Side-chain swaps in an antibody Fv against head decoration protein

The target was head decoration protein, or possibly one domain of it, and the site was a patch of strands and loops with a little helix. The binding changes described here were not measured: they and the structures behind them are computational predictions.

Target sequence: MALFHTKVGLRGFHFEDFHLTFTLAAGIVAADAGKAVSLDTSAPNKVKLAGDGDTIVGRLATVEDRKVEGQLVGAVALKFANTLPIKAGQVVAVGDTVVGAGGGEVKKATAADPSKNFVGEIIGSEAVVVLI

Starting Fv: VH: EVQLEESGGGLVTPGGSLRLSCAASGYTIRHYYMSWVRQTPEKRLEWVAFIRTVGGPASYPDTVKGRFTISRDDAKNTLYLQMSSLQSEDTAMYYCTRDDQPGFAYWGRGTTLTVSS VL: QAVVTQESALTTSPGETVTLTCRSSTGAVTDDNYANWVQEKPDHLFTGLIGAASYRNAGVPVRFSGSLIGGKAALTITGAQTEDEAIYFCALTYDDHWVFGGGTKLTVL

This is the structural model for those sequences.
């Protein structure tokens, strides 16, 4: 049923649990909220928009530019069941594991991934990804 | 049933501006990537704009970059194409399309833009 | 700037297998080009057939298949029917940009 499918992300109680604040890689803006992030190993406690093939560590929730401290910070959901944008042109199915595809978009993983996330639903150009 | 209905086409003189609209029905556009594609009088298809569901830049070919702006109003279930500095080579039938993963799955019937003096 | 090239016209007969090709000026067509096939019927009726080189959109007859062969994207119609007479466009992505081919007019006689 189309109605049941279309409500999972909105009325199906999309779920974000266990947020931590991270330093964000330069160039991330408020409009990037809702994208996948991976670890940025250039500094402690830092994330970047998930690059091609990156293991997803979280979903970006907020972006805050702390001008006084000279830092870009944001809340990241580390456990969630919520939408992530699929890389245009990619095909992802329910039950797939996803990895980064660049710019915080996702694609189907072709090998085992440490996150062990899975796709619970496809809603248009987005996948509801479960990371618990 | 998914339907896409373009509107707002017409006759414009060179240098003019026009906004196209695409009303979607049978689904909500919130979770769908969408594009504008045009067919020239020579029957060539040209992609002109792409918009994502989550923020980030829209994409445009160099031929229209800086002159065209794609936008979406998810509350009105409507896609827009704001065009400015129109030139004769912008004359075409303009279609909105929906990405059903993958690609250009659904198309509207188009709206005609004619740019002439 | 990339150029996408297709046969201008092909003729086939009902029941025959026909293959349309799509070539990139930049080199071999790969999975990173996410090849799309779109059908145009009169009057300006456009339908997406194939995406990501080989994925058939919902409702598209199984006689349509997509593949990457010999450095090109290919659309194969196995057992062509008279209603398949149409113009077929391919599109390739280059990063976030799409480029359409010139289209192949398929005649089924």
């Amino acid at each position: 049923m189309a109605l049941f499918h279309t409500k999972v992300g909105l009325r199906g109680f999309h779920f974000e649990d266990f947020h931590l604040t991270f330093t964000l890689a330069a160039g991330i803006v408020a409009a990037d909220a809702g994208k996948a992030v991976s670890l940025d190993t250039s500094a402690p406690n830092k994330v970047k928009l998930a690059g091609d093939g990156d293991t997803i560590v979280g979903r970006l929730a907020t972006v805050e530019d702390r001008k006084v401290e000279g830092q870009l910070v944001g809340a990241v959901a580390l456990k969630f069941a919520n939408t992530l944008p699929i890389k245009a042109g990619q095909v992802v199915a329910v039950g797939d594991t996803v990895v980064g595809a660049g710019g915080g978009e996702v694609k189907k993983a072709t090998a085992a991934d440490p996150s062990k996330n899975f796709v619970g639903e496809i809603i248009g150009s987005e996948a509801v990804v479960v990371l618990i | 049933e998914v339907q896409l209905e373009e509107s707002g086409g017409g006759l414009v003189t060179p240098g003019g501006s026009l906004r196209l609209s695409c009303a979607a029905s049978g689904y909500t556009i919130r979770h769908y990537y969408m594009s504008w594609v045009r067919q020239t009088p020579e029957k060539r298809l040209e992609w002109v704009a792409f918009i994502r569901t989550v923020g980030g830049p829209a994409s445009y070919p160099d031929t229209v970059k800086g002159r065209f702006t794609i936008s979406r109003d998810d509350a009105k279930n409507t896609l827009y194409l704001q065009m400015s500095s129109l030139q004769s080579e912008d004359t075409a039938m303009y279609y909105c399309t929906r990405d059903d993963q993958p690609g250009f799955a659904y198309w509207g019937r188009g709206t005609t833009l004619t740019v002439s003096s | 700037q990339a150029v996408v090239t297709q046969e201008s016209a092909l003729t086939t007969s009902p029941g025959e297998t026909v293959t349309l090709t799509c070539r990139s000026s930049t080199g071999a067509v790969t999975d990173d080009n996410y090849a799309n096939w779109v059908q145009e019927k009169p009057d300006h009726l456009f339908t997406g057939l194939i995406g990501a080189a080989s994925y058939r959109n919902a409702g598209v007859p199984v006689r349509f298949s997509g593949s990457l062969i010999g450095g090109k994207a290919a659309l194969t119609i196995t057992g062509a029917q008279t209603e398949d007479e149409a113009i077929y466009f391919c599109a390739l992505t280059y990063d976030d940009h799409w480029v359409f081919g010139g289209g192949t007019k398929l005649t089924v006689l």

HC and LC mark the antibody's heavy and light chains, and numbering is sequential along each chain.

In the starting model, CDR-H1 lay along target residues I123 to E126. CDR-H2 reached target A31, K35 and E126, with HC R52 forming a salt bridge to target E105. CDR-H3 and the light chain covered the loop from target K87 to V92.

Trial 1 was HC Y33→N/P102→G, and this variant, set against the starting design, was a stronger predicted binder. In CDR-H1, the tyrosine had rested against target I86, A88 and S125 and hydrogen-bonded to the I86 backbone. Asparagine kept only the S125 contact, including the existing main-chain hydrogen bond. In CDR-H3, glycine gave up proline's contacts with target G89 and V91. Lost contacts do not explain a gain, and neither swap can be credited alone. The pair became the running best.

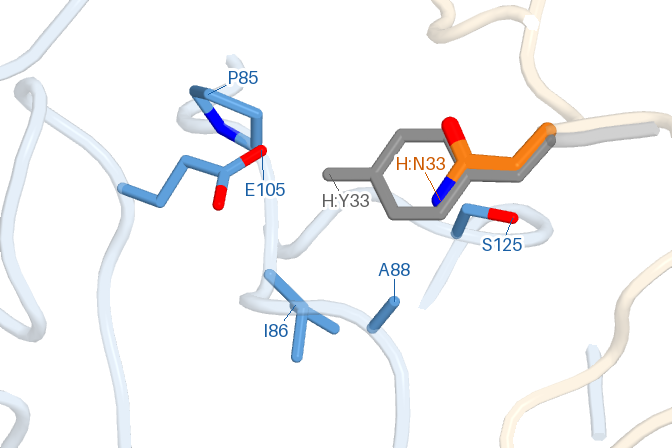
HC Y33→N, with the old side chain in gray, the new one in orange, and target residues including I86, A88 and S125 in blue. These views use one predicted model apiece and draw its polar contacts as dashes; only those that persist from model to model count as bonds in the text.

In trial 2, introducing HC G56→N left predicted affinity essentially unchanged. This CDR-H2 glycine had only grazed target D32 and K35, and asparagine did much the same while also brushing target A31. HC V54 picked up target G34, to no evident benefit. The swap was not kept.

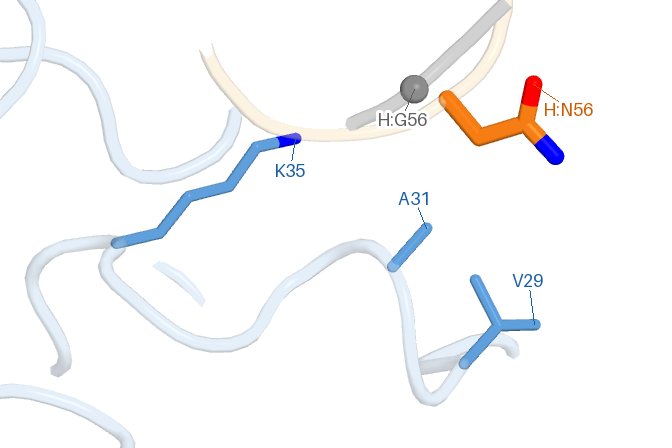
HC G56→N with target V29, A31 and K35.

Trial 3 was HC V54→D, whose predicted affinity came out far behind the running best. The CDR-H2 valine had nestled against target K35 and P85. The variant could not be placed reliably, so its contacts are unknown, but a carboxylate would probably be costly to strip of water beside a proline ring and the hydrocarbon part of a lysine.

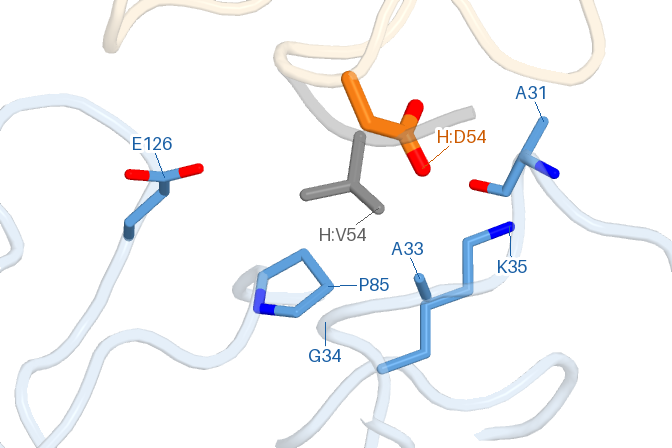
HC V54→D with target G34, K35, P85 and E126.

The HC V54→M variant of trial 4 was a weaker predicted binder than the running best. Methionine touched target G34 and P85 but let go of K35, and neighboring HC G55 lost its main-chain hydrogen bond to target A31. Being hydrophobic was apparently not enough, and the longer side chain may have nudged the loop out of position.

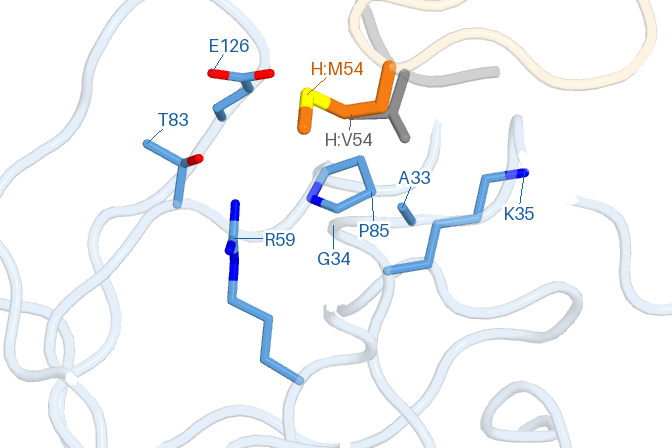
HC V54→M with target G34, K35, T83 and P85.

In trial 5, putting LC N57→R into CDR-L2 decreased predicted affinity. Neither residue made lasting contact with the target, although HC Q101 stopped leaning on target V92. Any effect was presumably indirect, and the contacts offer no firm explanation.

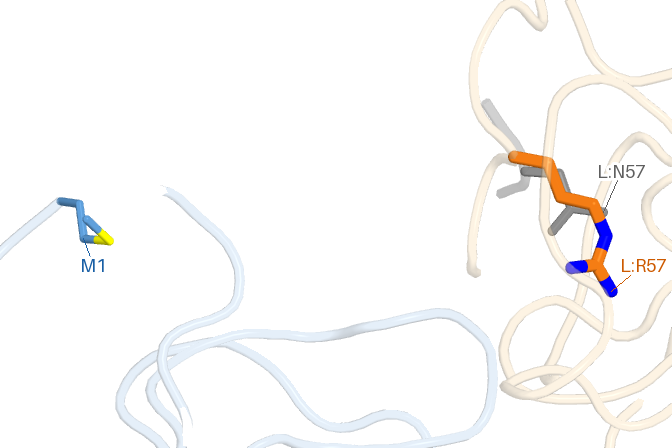
LC N57→R with target M1.

Trial 6 was HC N33→S, and its computed affinity fell far behind the running best. Asparagine had sat against target S125 with a main-chain hydrogen bond, whereas serine yielded no trustworthy model of the complex. Since tyrosine and asparagine had both supported that bond, serine may have been too small to steady this part of CDR-H1.

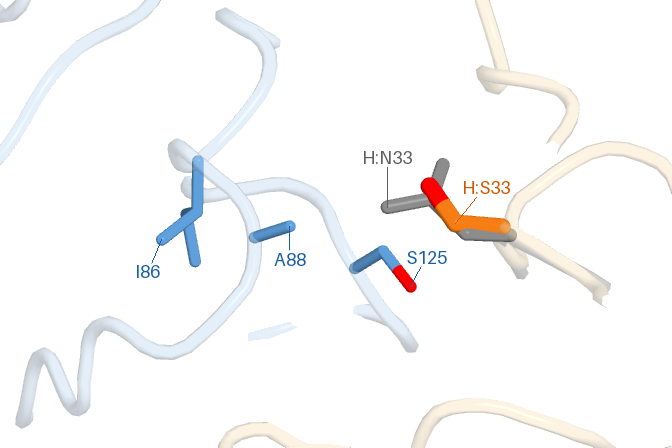
HC N33→S with target I86, A88 and S125.

Trial 7, HC T53→A, gave a much weaker predicted binder than the running best. This CDR-H2 threonine had both touched and hydrogen-bonded to target E126. The variant's binding geometry was uncertain, but alanine has no hydroxyl to offer a glutamate, which is a plausible reason for the drop.

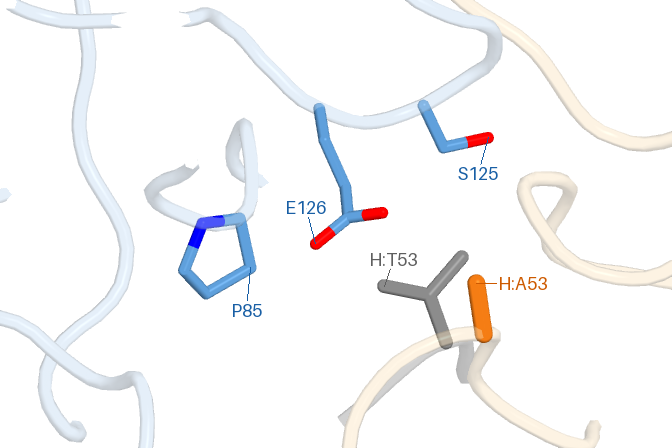
HC T53→A with target P85, S125 and E126.

In trial 8, introducing HC Y32→L/Q101→W sharply decreased predicted affinity. The CDR-H1 tyrosine had covered target G124, while the CDR-H3 glutamine had lain against target I86, V91 and V92 and hydrogen-bonded to the V92 backbone. No dependable arrangement emerged for the variant. Losing a flat ring over the glycine could have hurt, as could replacing a slim amide with a bulky indole, but the two effects cannot be separated.

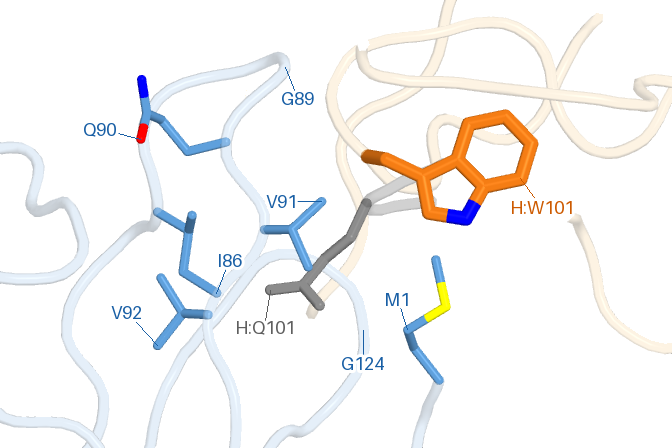
HC Q101→W, with the variant laid onto the earlier design's pose, beside target I86, V91, V92 and G124.

Trial 9 was HC V54→A, and its modelled affinity came out behind the running best. Alanine still met target K35 but no longer reached P85. This suggests that valine's branched side chain usefully filled the space between them.

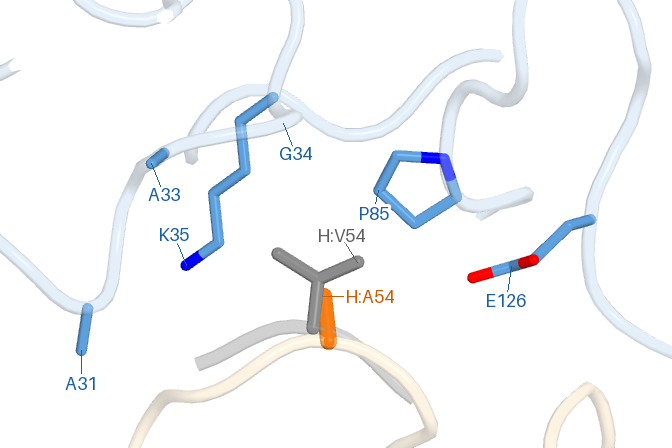
HC V54→A with target G34, K35 and P85.

The HC G55→S variant of trial 10 was predicted to be a far weaker binder than the running best. The CDR-H2 glycine had made a backbone-to-backbone hydrogen bond with target A31, and the variant could not be positioned with confidence. Serine has the same backbone groups, so the likely trouble was a lack of room or a turn shape that favors glycine.

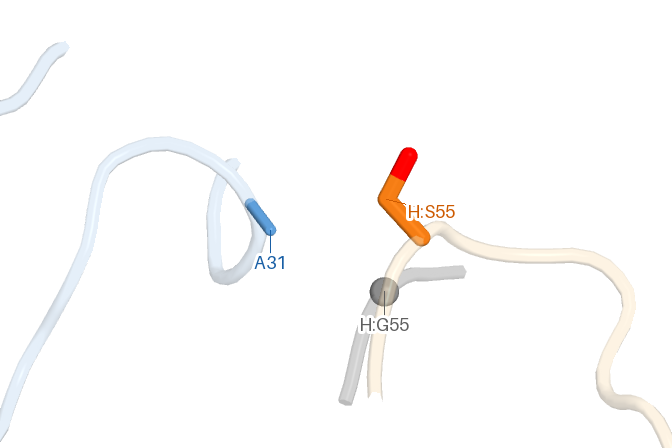
HC G55→S with target A31.

In trial 11, introducing HC D99→Y into CDR-H3 greatly increased predicted affinity. Aspartate had contributed only a main-chain hydrogen bond to target S125. Tyrosine preserved it and also settled against target A88, while HC V54 gained target G34 and HC Q101 lost its packing against target V92. The ring probably helped by covering a small nonpolar surface that HC Y33 had once touched, and removing a charge from the interface may have helped too. This became the running best.

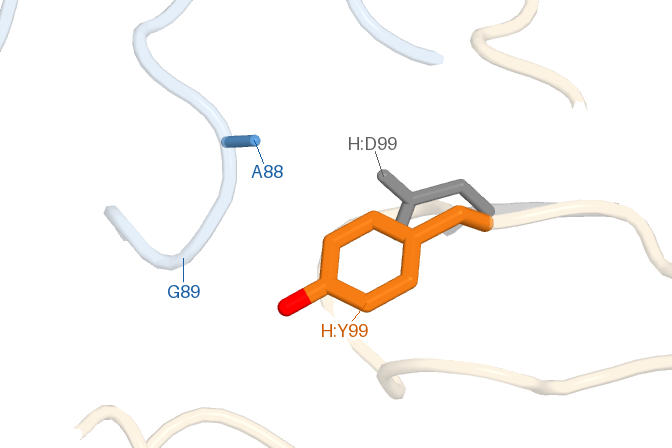
HC D99→Y with target A88 and G89.

Trial 12 combined HC G56→Y/LC Y34→F, and predicted affinity came out behind the running best. The new HC tyrosine touched target K35, G103 and E105 and hydrogen-bonded to the backbones of G103 and E105. However, HC G55 traded its bond to target A31 for one to K35, and HC V54 lost target G34. In CDR-L1, phenylalanine lay against target K87, G89 and Q90 but lacked tyrosine's hydrogen bond to Q90. Either the CDR-H2 rearrangement or the missing hydroxyl could have outweighed the added contacts.

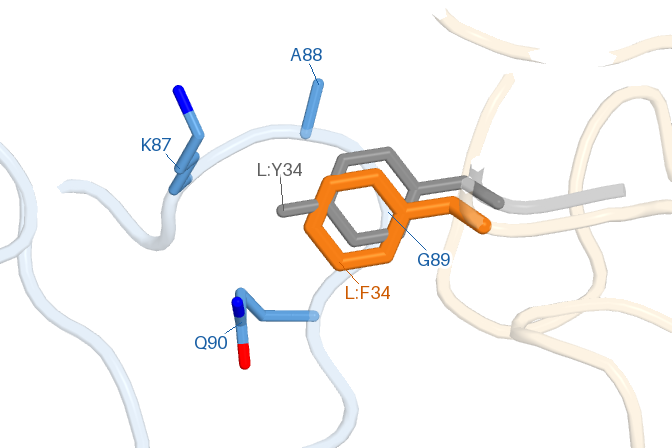
LC Y34→F with target K87, A88, G89 and Q90.

Trial 13, LC T93→D, produced a weaker predicted binder than the running best. The CDR-L3 threonine had made no consistent contact, and aspartate only skimmed target A88. It may have brought a charge near a nonpolar spot with no partner to compensate.

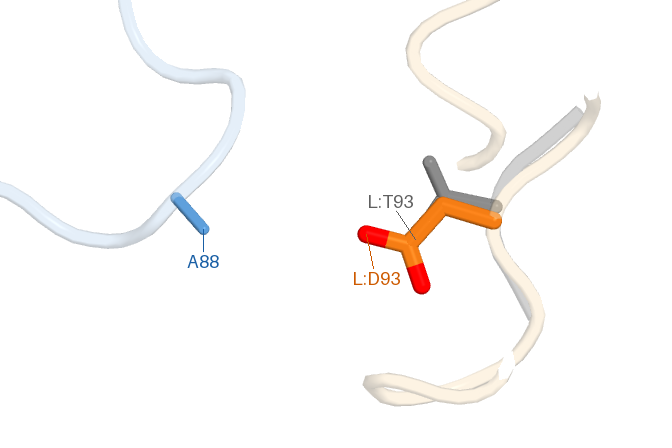
LC T93→D with target A88.

In trial 14, introducing HC P57→D raised predicted affinity. The CDR-H2 proline had not steadily engaged the target, whereas aspartate formed a salt bridge with target K35. It also came close to the negatively charged target D32, but the attraction seems to have outweighed that repulsion. The swap joined the running best.

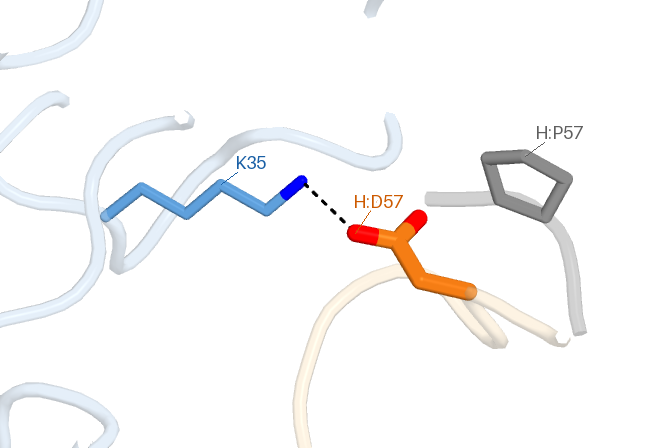
HC P57→D with target K35.

Trial 15 was LC Y34→D, whose computed affinity trailed the running best. Tyrosine had spanned target K87, G89 and Q90 and hydrogen-bonded to Q90, while aspartate reached only G89. LC D96 regained a salt bridge to target K87 seen in the starting model, but this apparently could not make up for the lost ring and hydroxyl.

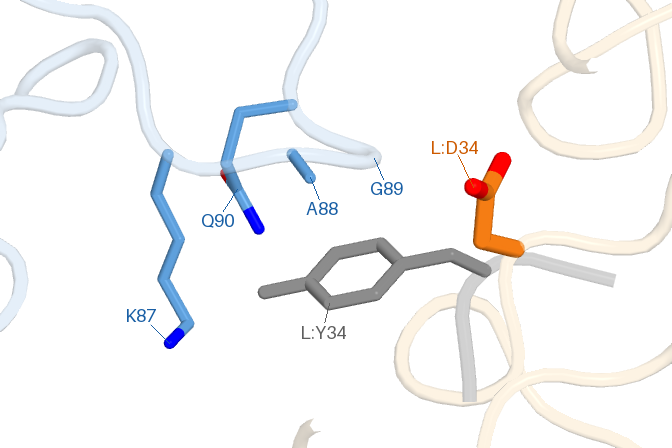
LC Y34→D with target K87, A88, G89 and Q90.

The HC V54→Y variant of trial 16 was a weaker predicted binder than the running best. Tyrosine retained valine's contacts with target G34, K35 and P85, added E126, and hydrogen-bonded to both the backbone and side chain of target T83. Those contacts do not account for the decline, though fitting a large ring here may have carried a cost in strain.

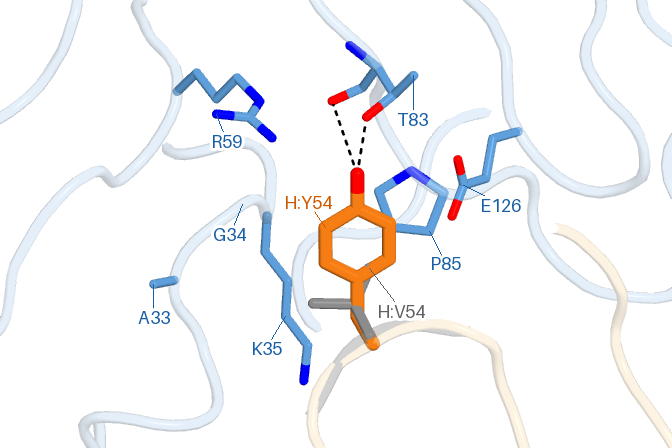
HC V54→Y with target G34, K35, T83, P85 and E126.

The best design overall came from trial 14 and carried HC Y33→N/P57→D/D99→Y/P102→G. It was predicted to bind far more strongly than the starting Fv, and its interface was modelled with confidence.

Final Fv: VH: EVQLEESGGGLVTPGGSLRLSCAASGYTIRHYNMSWVRQTPEKRLEWVAFIRTVGGDASYPDTVKGRFTISRDDAKNTLYLQMSSLQSEDTAMYYCTRYDQGGFAYWGRGTTLTVSS VL: QAVVTQESALTTSPGETVTLTCRSSTGAVTDDNYANWVQEKPDHLFTGLIGAASYRNAGVPVRFSGSLIGGKAALTITGAQTEDEAIYFCALTYDDHWVFGGGTKLTVL

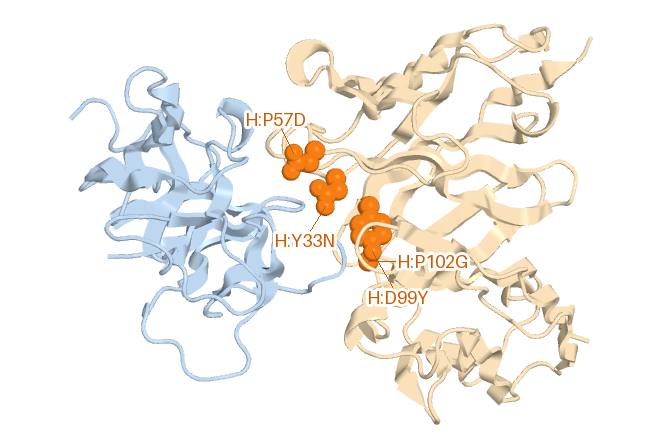
The whole final complex, with the target in pale blue, the Fv in pale orange, and side chains that differ from the start as orange spheres.

Taken together, the predictions favored a polar anchor on target I123 to E126. HC H31, N33 and Y99 made main-chain hydrogen bonds to target S125, HC Y32 covered target G124, and target E126 was held by hydrogen bonds from HC H31 and T53 and a salt bridge from HC R30. Along the target K87 to V92 loop, the favored design relied on aromatic cover: HC F50 and Y99 over target A88, LC Y34 across target K87, G89 and Q90, and LC Y55 against target V91, with HC Q101 bonding to the target V92 backbone. In CDR-H2, the models preferred a compact, branched hydrophobic residue at HC 54, glycine at HC 55 and an acid at HC 57 facing target K35, alongside the HC R52 salt bridge to target E105.

The predictions argued against shrinking, enlarging or charging HC V54, against serine at HC 33 or 55, and against trimming HC T53 to alanine. Added contacts alone were a poor guide, and a new aspartate improved predicted binding only where it displaced no existing contact and found a positive partner on the target.